# Reshaping an antibody Fv against a DUF1876 protein

The target is a DUF1876 domain-containing protein from Pseudonocardiaceae: MARLAQWTMSVVLEENNGTTRARVRLGDDRGNHFDGIGLAHRGVDVARVPQVAGELAVARALTDLTEELLTAVAADIESVLGGPAFGSPSQSLAPLP

The starting binder is an antibody Fv with heavy and light variable domains: VH: QVQLQESGPGLVKPSETLSLTCTVSGFSVTSYDLHWVRQAPGKGLEWLGVIYTSGSTNYNTPFTSRLTISVDTSKNQFSLKLSSVTAADTAVYYCARSLNTAFRHWGQGTLVTVSS VL: EIVLTQSPDFQSVTPKEKVTITCRASQSVELLLHWYQQKPDQSPKLLIKHVDAPHSGIPSRFSGSGSGTDFTLTINSLEAEDAATYYCQQGYSSIVTFGQGTKLEIK

Here is the predicted structure of the unmutated complex.
């Protein structure tokens, strides 16, 4: 294979005072990452059972992560289109600080 | 590619109705909770209200009698009407989209001045 | 109504210093607390969502912490472009509120 990129995903759940919080982190192999956060409230949502609260929080975190990725994609596309016209040498994106 | 853009008159006379439209692109107005937030010159941010994906609305307490937020799905727009305006309603008005209660996308804002 | 009180209202800071901004809620907002940056003549920009999760593209010098009623935004080596007004916002109540804002200027 010419090129392989491996990204990792981790899911951490935390419960605090009736709220279950999921953090889903998508990381590339260069230390960059995206975080999706999801919350499930006991008694307000249908999530009265801990397993259901966890599943709902994770589902919401995955939705949030998707929005983070699409935000990055849109920003990257805007950066490319705002650079030199097609047919010119492309500028690489600057690393984040 | 997600964009929100406010439009409407920049000058409104006292006692009249302030009417603004937010035109959105890159998403459907029916898919996200949509908000209006304003900022008087030199002041902080003030949340006005939301229209949920269900079509239900919720307004900040001082505005419950004067504010209407609505959606036009055929134009992919949502709007604000604020009746009986006074000089205190002079502000930059922002439309914004939320996910999980955070405002991730904002319009550029439009200044509305209430003046005789 | 949940009142968010920020401290300080204003701070003049030297580049590369650490800056801490606090937000205190009049009642628990659990983890539904978010931070925004607003530069002059610009829309607010989401920095940190849900207390401590950076929004995509936010520099790593920005971080958030706290829970319940007491929250902190930290800038770990201020840069000149960080001169702005910072707001906290809670989404716990059906009525959304913002803190009054903290203006940072560069010395």
């Amino acid at each position: 294979m010419a090129r392989l990129a491996q990204w990792t995903m981790s899911v951490v759940l935390e419960e605090n005072n009736g709220t279950t919080r999921a953090r889903v982190r998508l990381g590339d192999d260069r230390g960059n990452h995206f975080d999706g956060i999801g919350l499930a409230h006991r008694g307000v949502d249908v999530a009265r059972v801990p397993q259901v609260a966890g599943e709902l929080a994770v589902a919401r975190a995955l939705t949030d992560l998707t929005e983070e990725l699409l935000t990055a994609v849109a920003a990257d596309i805007e950066s490319v289109l705002g650079g030199p016209a097609f047919g010119s040498p492309s500028q690489s994106l600057a690393p984040l600080p | 590619q997600v964009q929100l853009q406010e439009s409407g008159p920049g000058l409104v006379k006292p006692s009249e109705t302030l009417s603004l439209t937010c035109t959105v692109s890159g998403f459907s107005v029916t898919s996200y909770d949509l908000h209006w937030v304003r900022q008087a010159p030199g002041k902080g941010l003030e949340w006005l209200g939301v229209i949920y994906t269900s079509g239900s609305t919720n307004y900040n307490t001082p505005f419950t009698s004067r504010l209407t937020i609505s959606v036009d799905t055929s134009k992919n727009q949502f709007s604000l009407k604020l009746s009986s305006v006074t000089a205190a309603d002079t502000a930059v008005y922002y439309c914004a989209r939320s996910l999980n209660t955070a405002f991730r996308h904002w319009g550029q804002g439009t200044l509305v001045t209430v003046s005789s | 109504e949940i009142v968010l009180t920020q401290s300080p209202d204003f701070q003049s800071v030297t580049p590369k210093e650490k800056v801490t901004i606090t937000c205190r809620a009049s009642q628990s907002v659990e983890l539904l607390l978010h931070w925004y940056q607003q530069k002059p003549d610009q829309s607010p920009k989401l920095l940190i969502k849900h207390v401590d999760a950076p929004h995509s593209g936010i520099p790593s010098r920005f971080s958030g912490s706290g829970s319940g009623t007491d929250f902190t935004l930290t800038i770990n080596s201020l840069e000149a472009e960080d001169a702005a007004t910072y707001y906290c916002q809670q989404g716990y109540s059906s009525i959304v509120t913002f803190g009054q804002g903290t203006k940072l200027e560069i010395k």

The site on the target spans a helix carrying Arg60 and the acidic Asp64, Glu67 and Glu68, strands presenting Arg21, Arg23, Ile37, Leu39 and His41, and a proline-rich C-terminal tail. Residues are numbered sequentially along each chain, without an antibody numbering scheme.

Every structure and effect described here is predicted, and none comes from a binding measurement. The starting Fv, our first lead, cannot be placed reliably on the target.

## Around the combining site

Round 1 makes heavy p.Ser31Trp, for which we'd expect weaker binding than the current lead's. A small hydroxyl side chain in CDR-H1 becomes a bulky indole, but neither design has a dependable pose from which to read a cause.

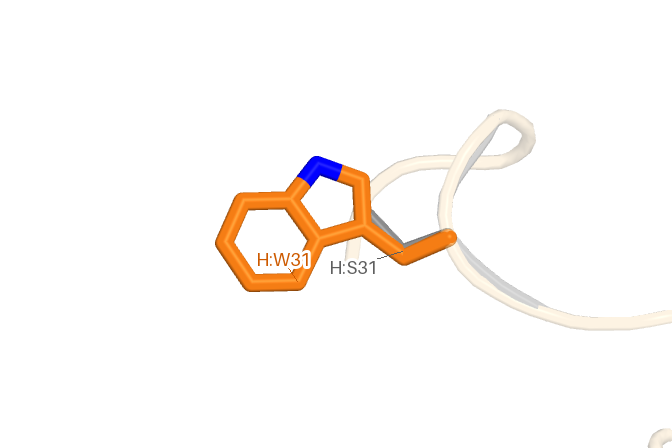
Heavy p.Ser31Trp, with the old side chain in gray overlaid on the new in orange; target residues, blue in other close-ups, are too distant to draw. Throughout, dashed lines are the polar contacts of just the one model drawn; the discussion ignores those that don't recur across predictions.

In round 2, light p.Glu30Asn + p.Lys49Asn looks like a worse binder than the current lead in the predictions. Neutral amides replace an acid in CDR-L1 and a base in the framework. The binding mode remains uncertain, and the two effects cannot be separated.

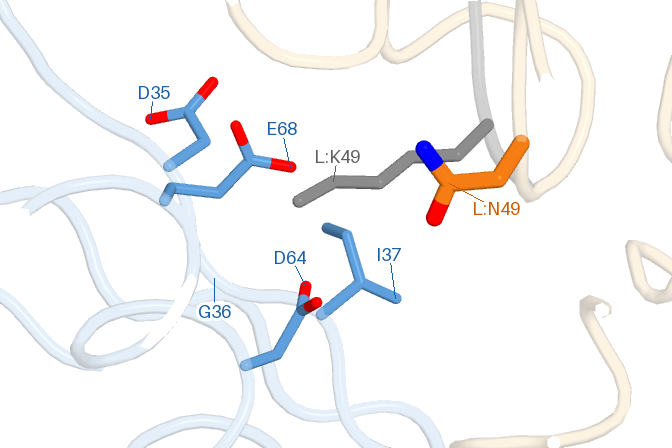
Light p.Lys49Asn near target Asp35, Ile37, Asp64 and Glu68.

Round 3's variant, heavy p.Asn100Asp + light p.Asp52Leu, is predicted to lose affinity. CDR-H3 acquires a negative charge while CDR-L2 gives one up, with no trustworthy contacts to explain the result.

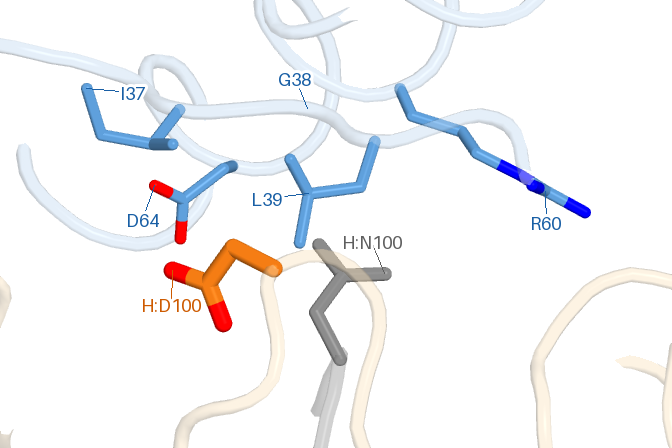
Heavy p.Asn100Asp near target Ile37, Leu39, Arg60 and Asp64.

For light p.Leu31Pro in round 4, we'd expect weaker binding than the current lead's. Proline could constrain the CDR-L1 backbone, though without a settled pose that is a guess. The starting Fv remains the lead.

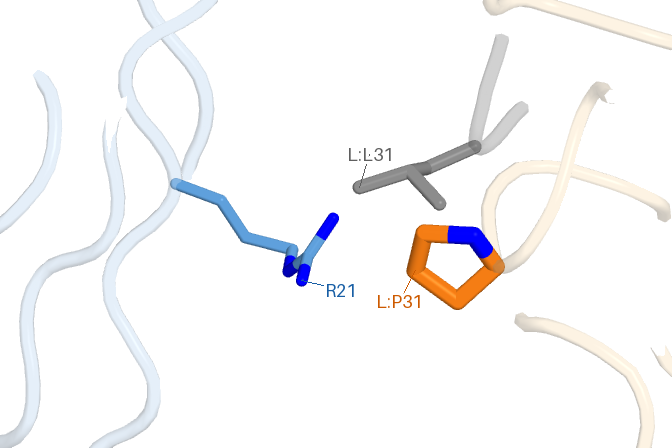
Light p.Leu31Pro near target Arg21.

## CDR-H3 and CDR-L2

In round 5, heavy p.Asn100Tyr is modelled as a far better binder than the current lead and takes its place. The Fv now has a well-defined pose, with heavy Tyr100 of CDR-H3 resting against target Arg60 and Asp64. An aromatic ring probably offers this helix a broad packing surface that the short amide cannot.

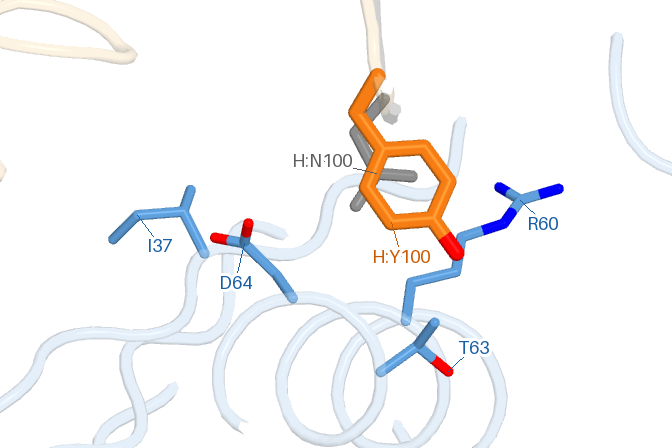
Heavy p.Asn100Tyr with target Ile37, Arg60, Thr63 and Asp64.

Round 6 tries heavy p.Tyr100Asp, which loses much of the current lead's predicted affinity. The ring that lay against target Arg60 and Asp64 is gone, and so is the defined pose. Putting a carboxylate near target Asp64 may add repulsion to the lost packing.

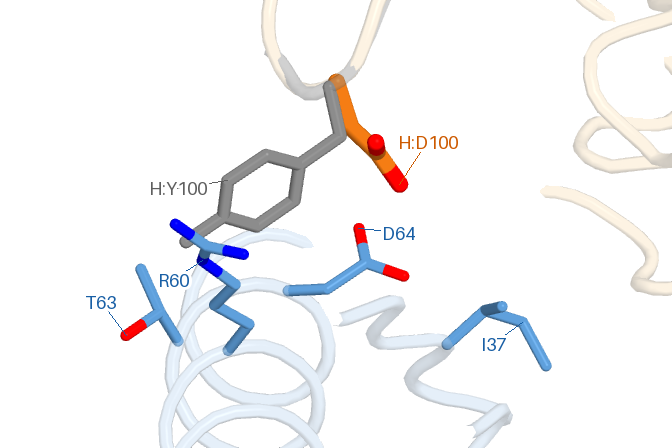
Heavy p.Tyr100Asp, overlaid on the earlier pose, with target Ile37, Arg60, Thr63 and Asp64.

For light p.Ala53Leu in round 7, we'd expect far weaker binding than the current lead's. This CDR-L2 alanine touches target Ile37, whereas the leucine variant cannot be placed reliably. Even beside a hydrophobic partner, there seems to be little room for more than a methyl group.

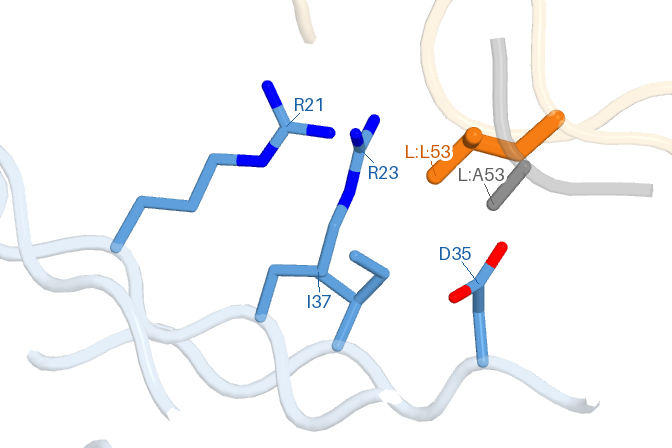
Light p.Ala53Leu with target Arg21, Arg23, Asp35 and Ile37.

Round 8's heavy p.Tyr100Thr looks, by computation, like a much worse binder than the current lead. The pose again becomes uncertain. Threonine is uncharged, which suggests that losing the ring's packing on target Arg60 and Asp64 is costly even without repulsion.

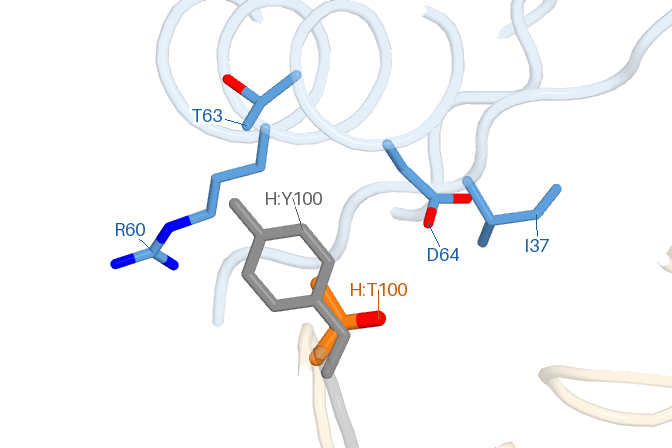
Heavy p.Tyr100Thr with target Ile37, Arg60, Thr63 and Asp64.

In round 9, light p.Asp52Ala suffers a large loss of predicted affinity. The CDR-L2 aspartate forms salt bridges with target Arg21 and Arg23. Alanine cannot, and no clear pose survives, so this charge pairing may anchor the light chain.

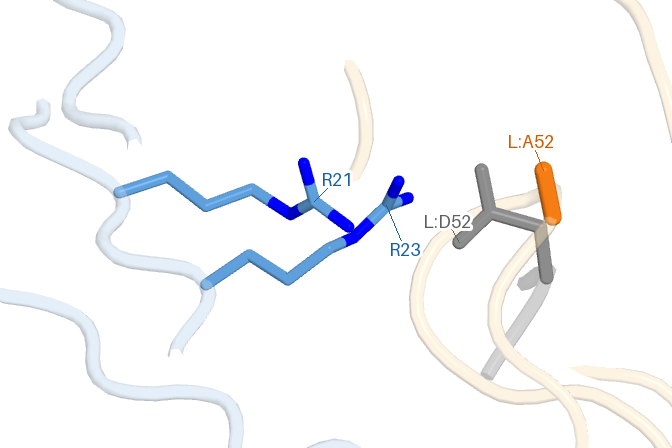
Light p.Asp52Ala with target Arg21 and Arg23.

For heavy p.Leu99Thr in round 10, we'd expect much weaker binding than the current lead's. The CDR-H3 leucine lies against target Glu67, while the variant has no reliable placement. Glutamate has a nonpolar stem, which the shorter, more polar threonine may cover poorly.

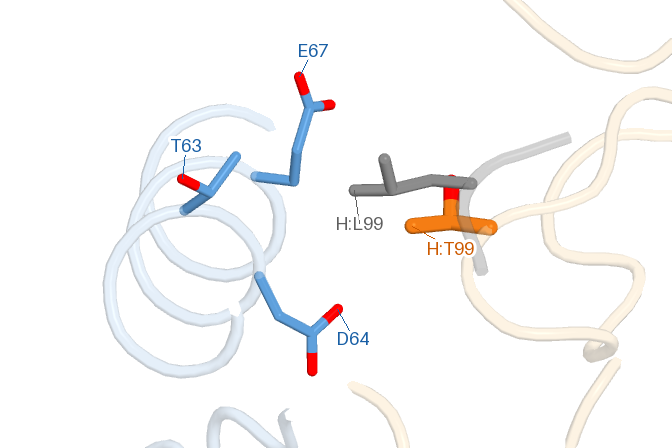
Heavy p.Leu99Thr with target Thr63, Asp64 and Glu67.

## Along the target's helix and tail

Round 11 repeats heavy p.Ser31Trp, now alongside heavy Tyr100. In the predictions it looks like a better binder than the current lead, and it is carried forward. Serine makes no persistent contact, but tryptophan reaches Ser92 and Ala94 in the target's tail, and neighbouring heavy Tyr32 gains packing against target Glu67. The contrast with round 1 suggests that the indole helps only once the rest of the Fv is anchored.

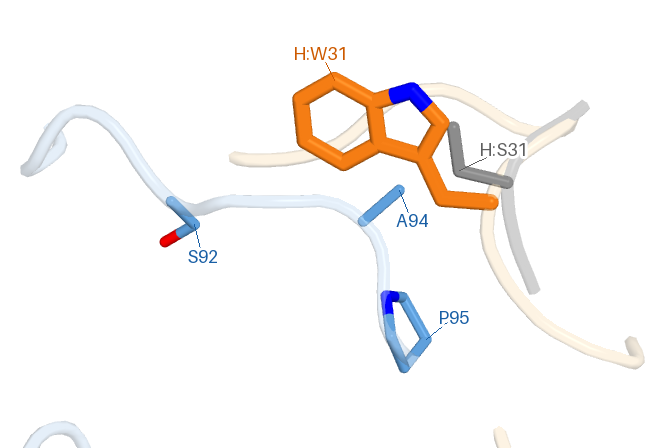
Heavy p.Ser31Trp, with the old binder overlaid on the new pose, beside target Ser92, Ala94 and Pro95.

Round 12's heavy p.Tyr100Asp + p.Arg104Lys is predicted to lose a great deal of affinity. In the current lead, heavy Tyr100 lies against target Arg60, Thr63 and Asp64 and hydrogen-bonds to the backbone of target Leu96. In the variant's shifted pose, the aspartate touches target Ile37 and sits near the like charge of Asp64. The lysine, also in CDR-H3, retains the arginine's salt bridges to target Asp64 and Glu68 and adds Glu67.

The shift pairs heavy Asp33 with target Arg60 and moves heavy Trp31 from target Ser92 to Ala59 and Thr63, while heavy Tyr32 and Leu99 lose their packing on target Glu67. The new contacts evidently do not compensate. Round 6 makes tyrosine's removal the likely cause, though the lysine is untested alone.

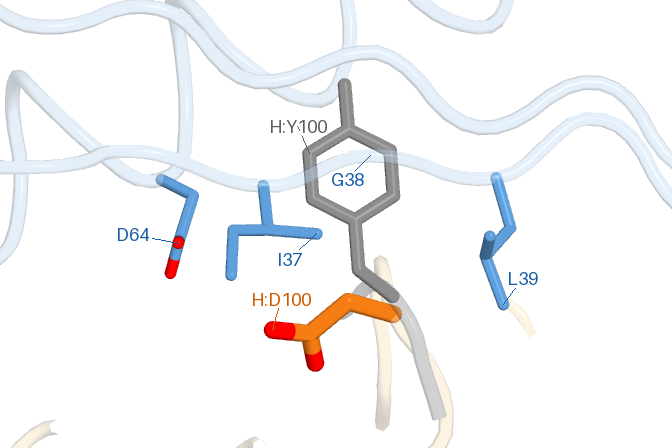
Heavy p.Tyr100Asp, with the old binder overlaid on the new pose, beside target Ile37, Gly38, Leu39 and Asp64.

For light p.Asp52Gly + p.Ser56Val in round 13, we'd expect far weaker binding than the current lead's. Glycine removes the charge facing target Arg21 and Arg23. Further along CDR-L2, valine replaces a serine that nestles against target Phe34, Glu68 and Thr71 and hydrogen-bonds with Glu68. The pose is no longer clear, and since losing the aspartate could suffice, valine's own effect is unknown.

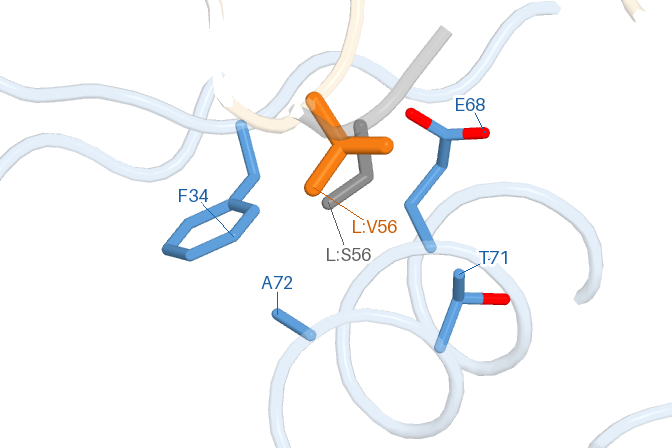
Light p.Ser56Val with target Phe34, Glu68, Thr71 and Ala72.

In round 14, heavy p.Tyr32Met is modelled as a worse binder than the current lead. This CDR-H1 tyrosine hydrogen-bonds to target Glu67 and packs against it and Pro95. Methionine holds no lasting contact, and heavy Trp31 loses touch with target Ser92. The phenol may both link helix to tail and steady its neighbour.

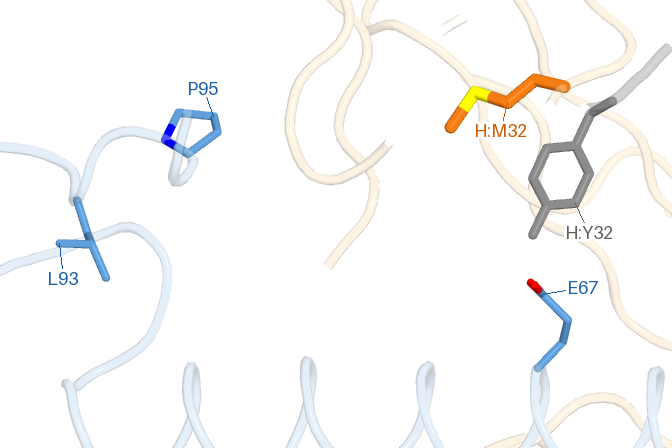
Heavy p.Tyr32Met with target Glu67, Leu93 and Pro95.

Round 15 combines heavy p.Tyr100Gln + light p.Lys49Tyr, and predicted affinity falls steeply. Glutamine lacks the ring that covers target Arg60, Thr63 and Asp64. The framework substitution removes a lysine that forms salt bridges with target Asp64 and Glu68 and hydrogen-bonds to the backbone of target Asp35. Either loss could explain why no dependable pose remains.

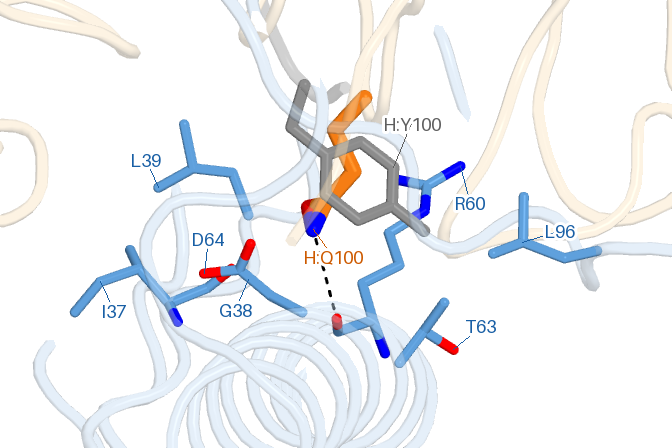
Heavy p.Tyr100Gln with target Ile37, Leu39, Arg60, Thr63, Asp64 and Leu96.

## The light chain and the target's strands

For light p.Asp52Asn in round 16, we'd expect much weaker binding than the current lead's. Asparagine has nearly the same shape as aspartate but cannot form its salt bridges with target Arg21 and Arg23, and the placement becomes uncertain. Together with the alanine result, this points to the charge itself as what matters.

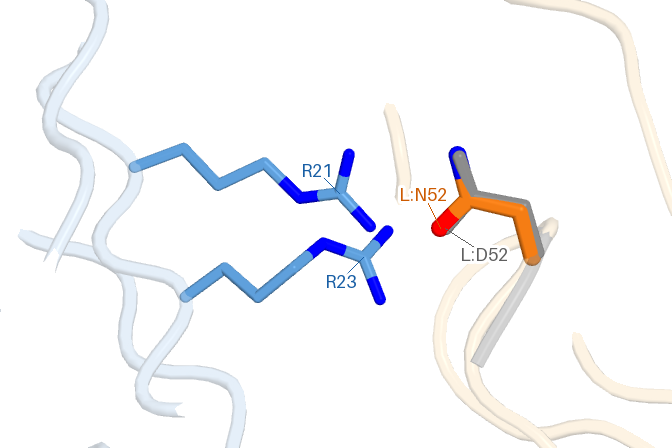
Light p.Asp52Asn, overlaid on the earlier pose, with target Arg21 and Arg23.

In round 17, light p.Leu32Glu + p.Ile95Gly looks like a better binder than the current lead in the predictions, and both substitutions are kept. In CDR-L1, glutamate preserves leucine's contact with target Leu39 and adds packing and a hydrogen bond to His41, plausibly because it joins a nonpolar stem to a polar tip. Light position 95, in CDR-L3, has no persistent target contact before or after.

Elsewhere, new packing appears between heavy Tyr100 and target Leu96, light Leu31 and target Leu39, and light Tyr92 and target His41. Glycine could help indirectly by letting the loops settle, so neither substitution can take sole credit.

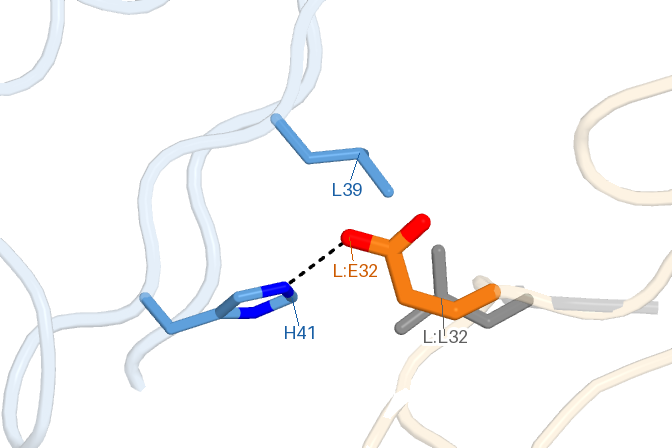
Light p.Leu32Glu with target Leu39 and His41.

## The whole interface

The best design overall carries heavy p.Ser31Trp + p.Asn100Tyr and light p.Leu32Glu + p.Ile95Gly. It is predicted to bind far better than the starting Fv, through a confidently modelled interface.

Its sequence is: VH: QVQLQESGPGLVKPSETLSLTCTVSGFSVTWYDLHWVRQAPGKGLEWLGVIYTSGSTNYNTPFTSRLTISVDTSKNQFSLKLSSVTAADTAVYYCARSLYTAFRHWGQGTLVTVSS VL: EIVLTQSPDFQSVTPKEKVTITCRASQSVELELHWYQQKPDQSPKLLIKHVDAPHSGIPSRFSGSGSGTDFTLTINSLEAEDAATYYCQQGYSSGVTFGQGTKLEIK

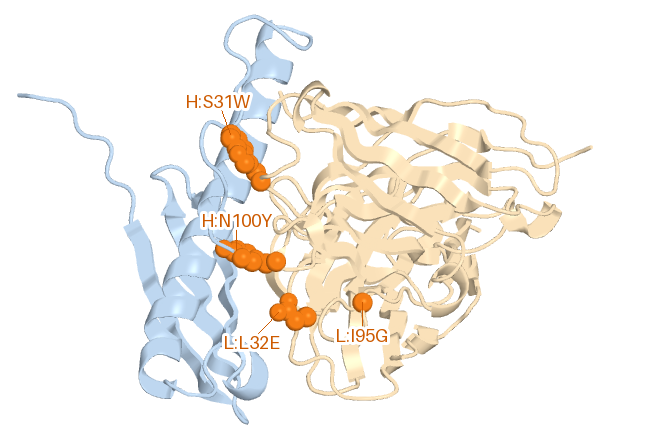
The final complex, with the target pale blue, the binder pale orange and side chains that differ from the start as orange spheres.

Against the target's helix, the predictions favor a large aromatic side chain at heavy 100, with tyrosine the one tested, supported by leucine at heavy 99 and a hydrogen-bonding tyrosine at heavy 32. Heavy Arg97, heavy Arg104 and light Lys49 complement the helix's acids, although none is varied alone. With that core in place, tryptophan at heavy 31 extends the interface along the tail.

On the strands, the predictions favor a negative charge at light 52 facing target Arg21 and Arg23, and a small side chain at light 53 against target Ile37. Glutamate at light 32, reaching target His41, is favored in company with glycine at light 95.

The substitutions they advise against are small polar or acidic residues at heavy 100, threonine at heavy 99, loss of the phenol at heavy 32, a neutral residue at light 52 and added bulk at light 53.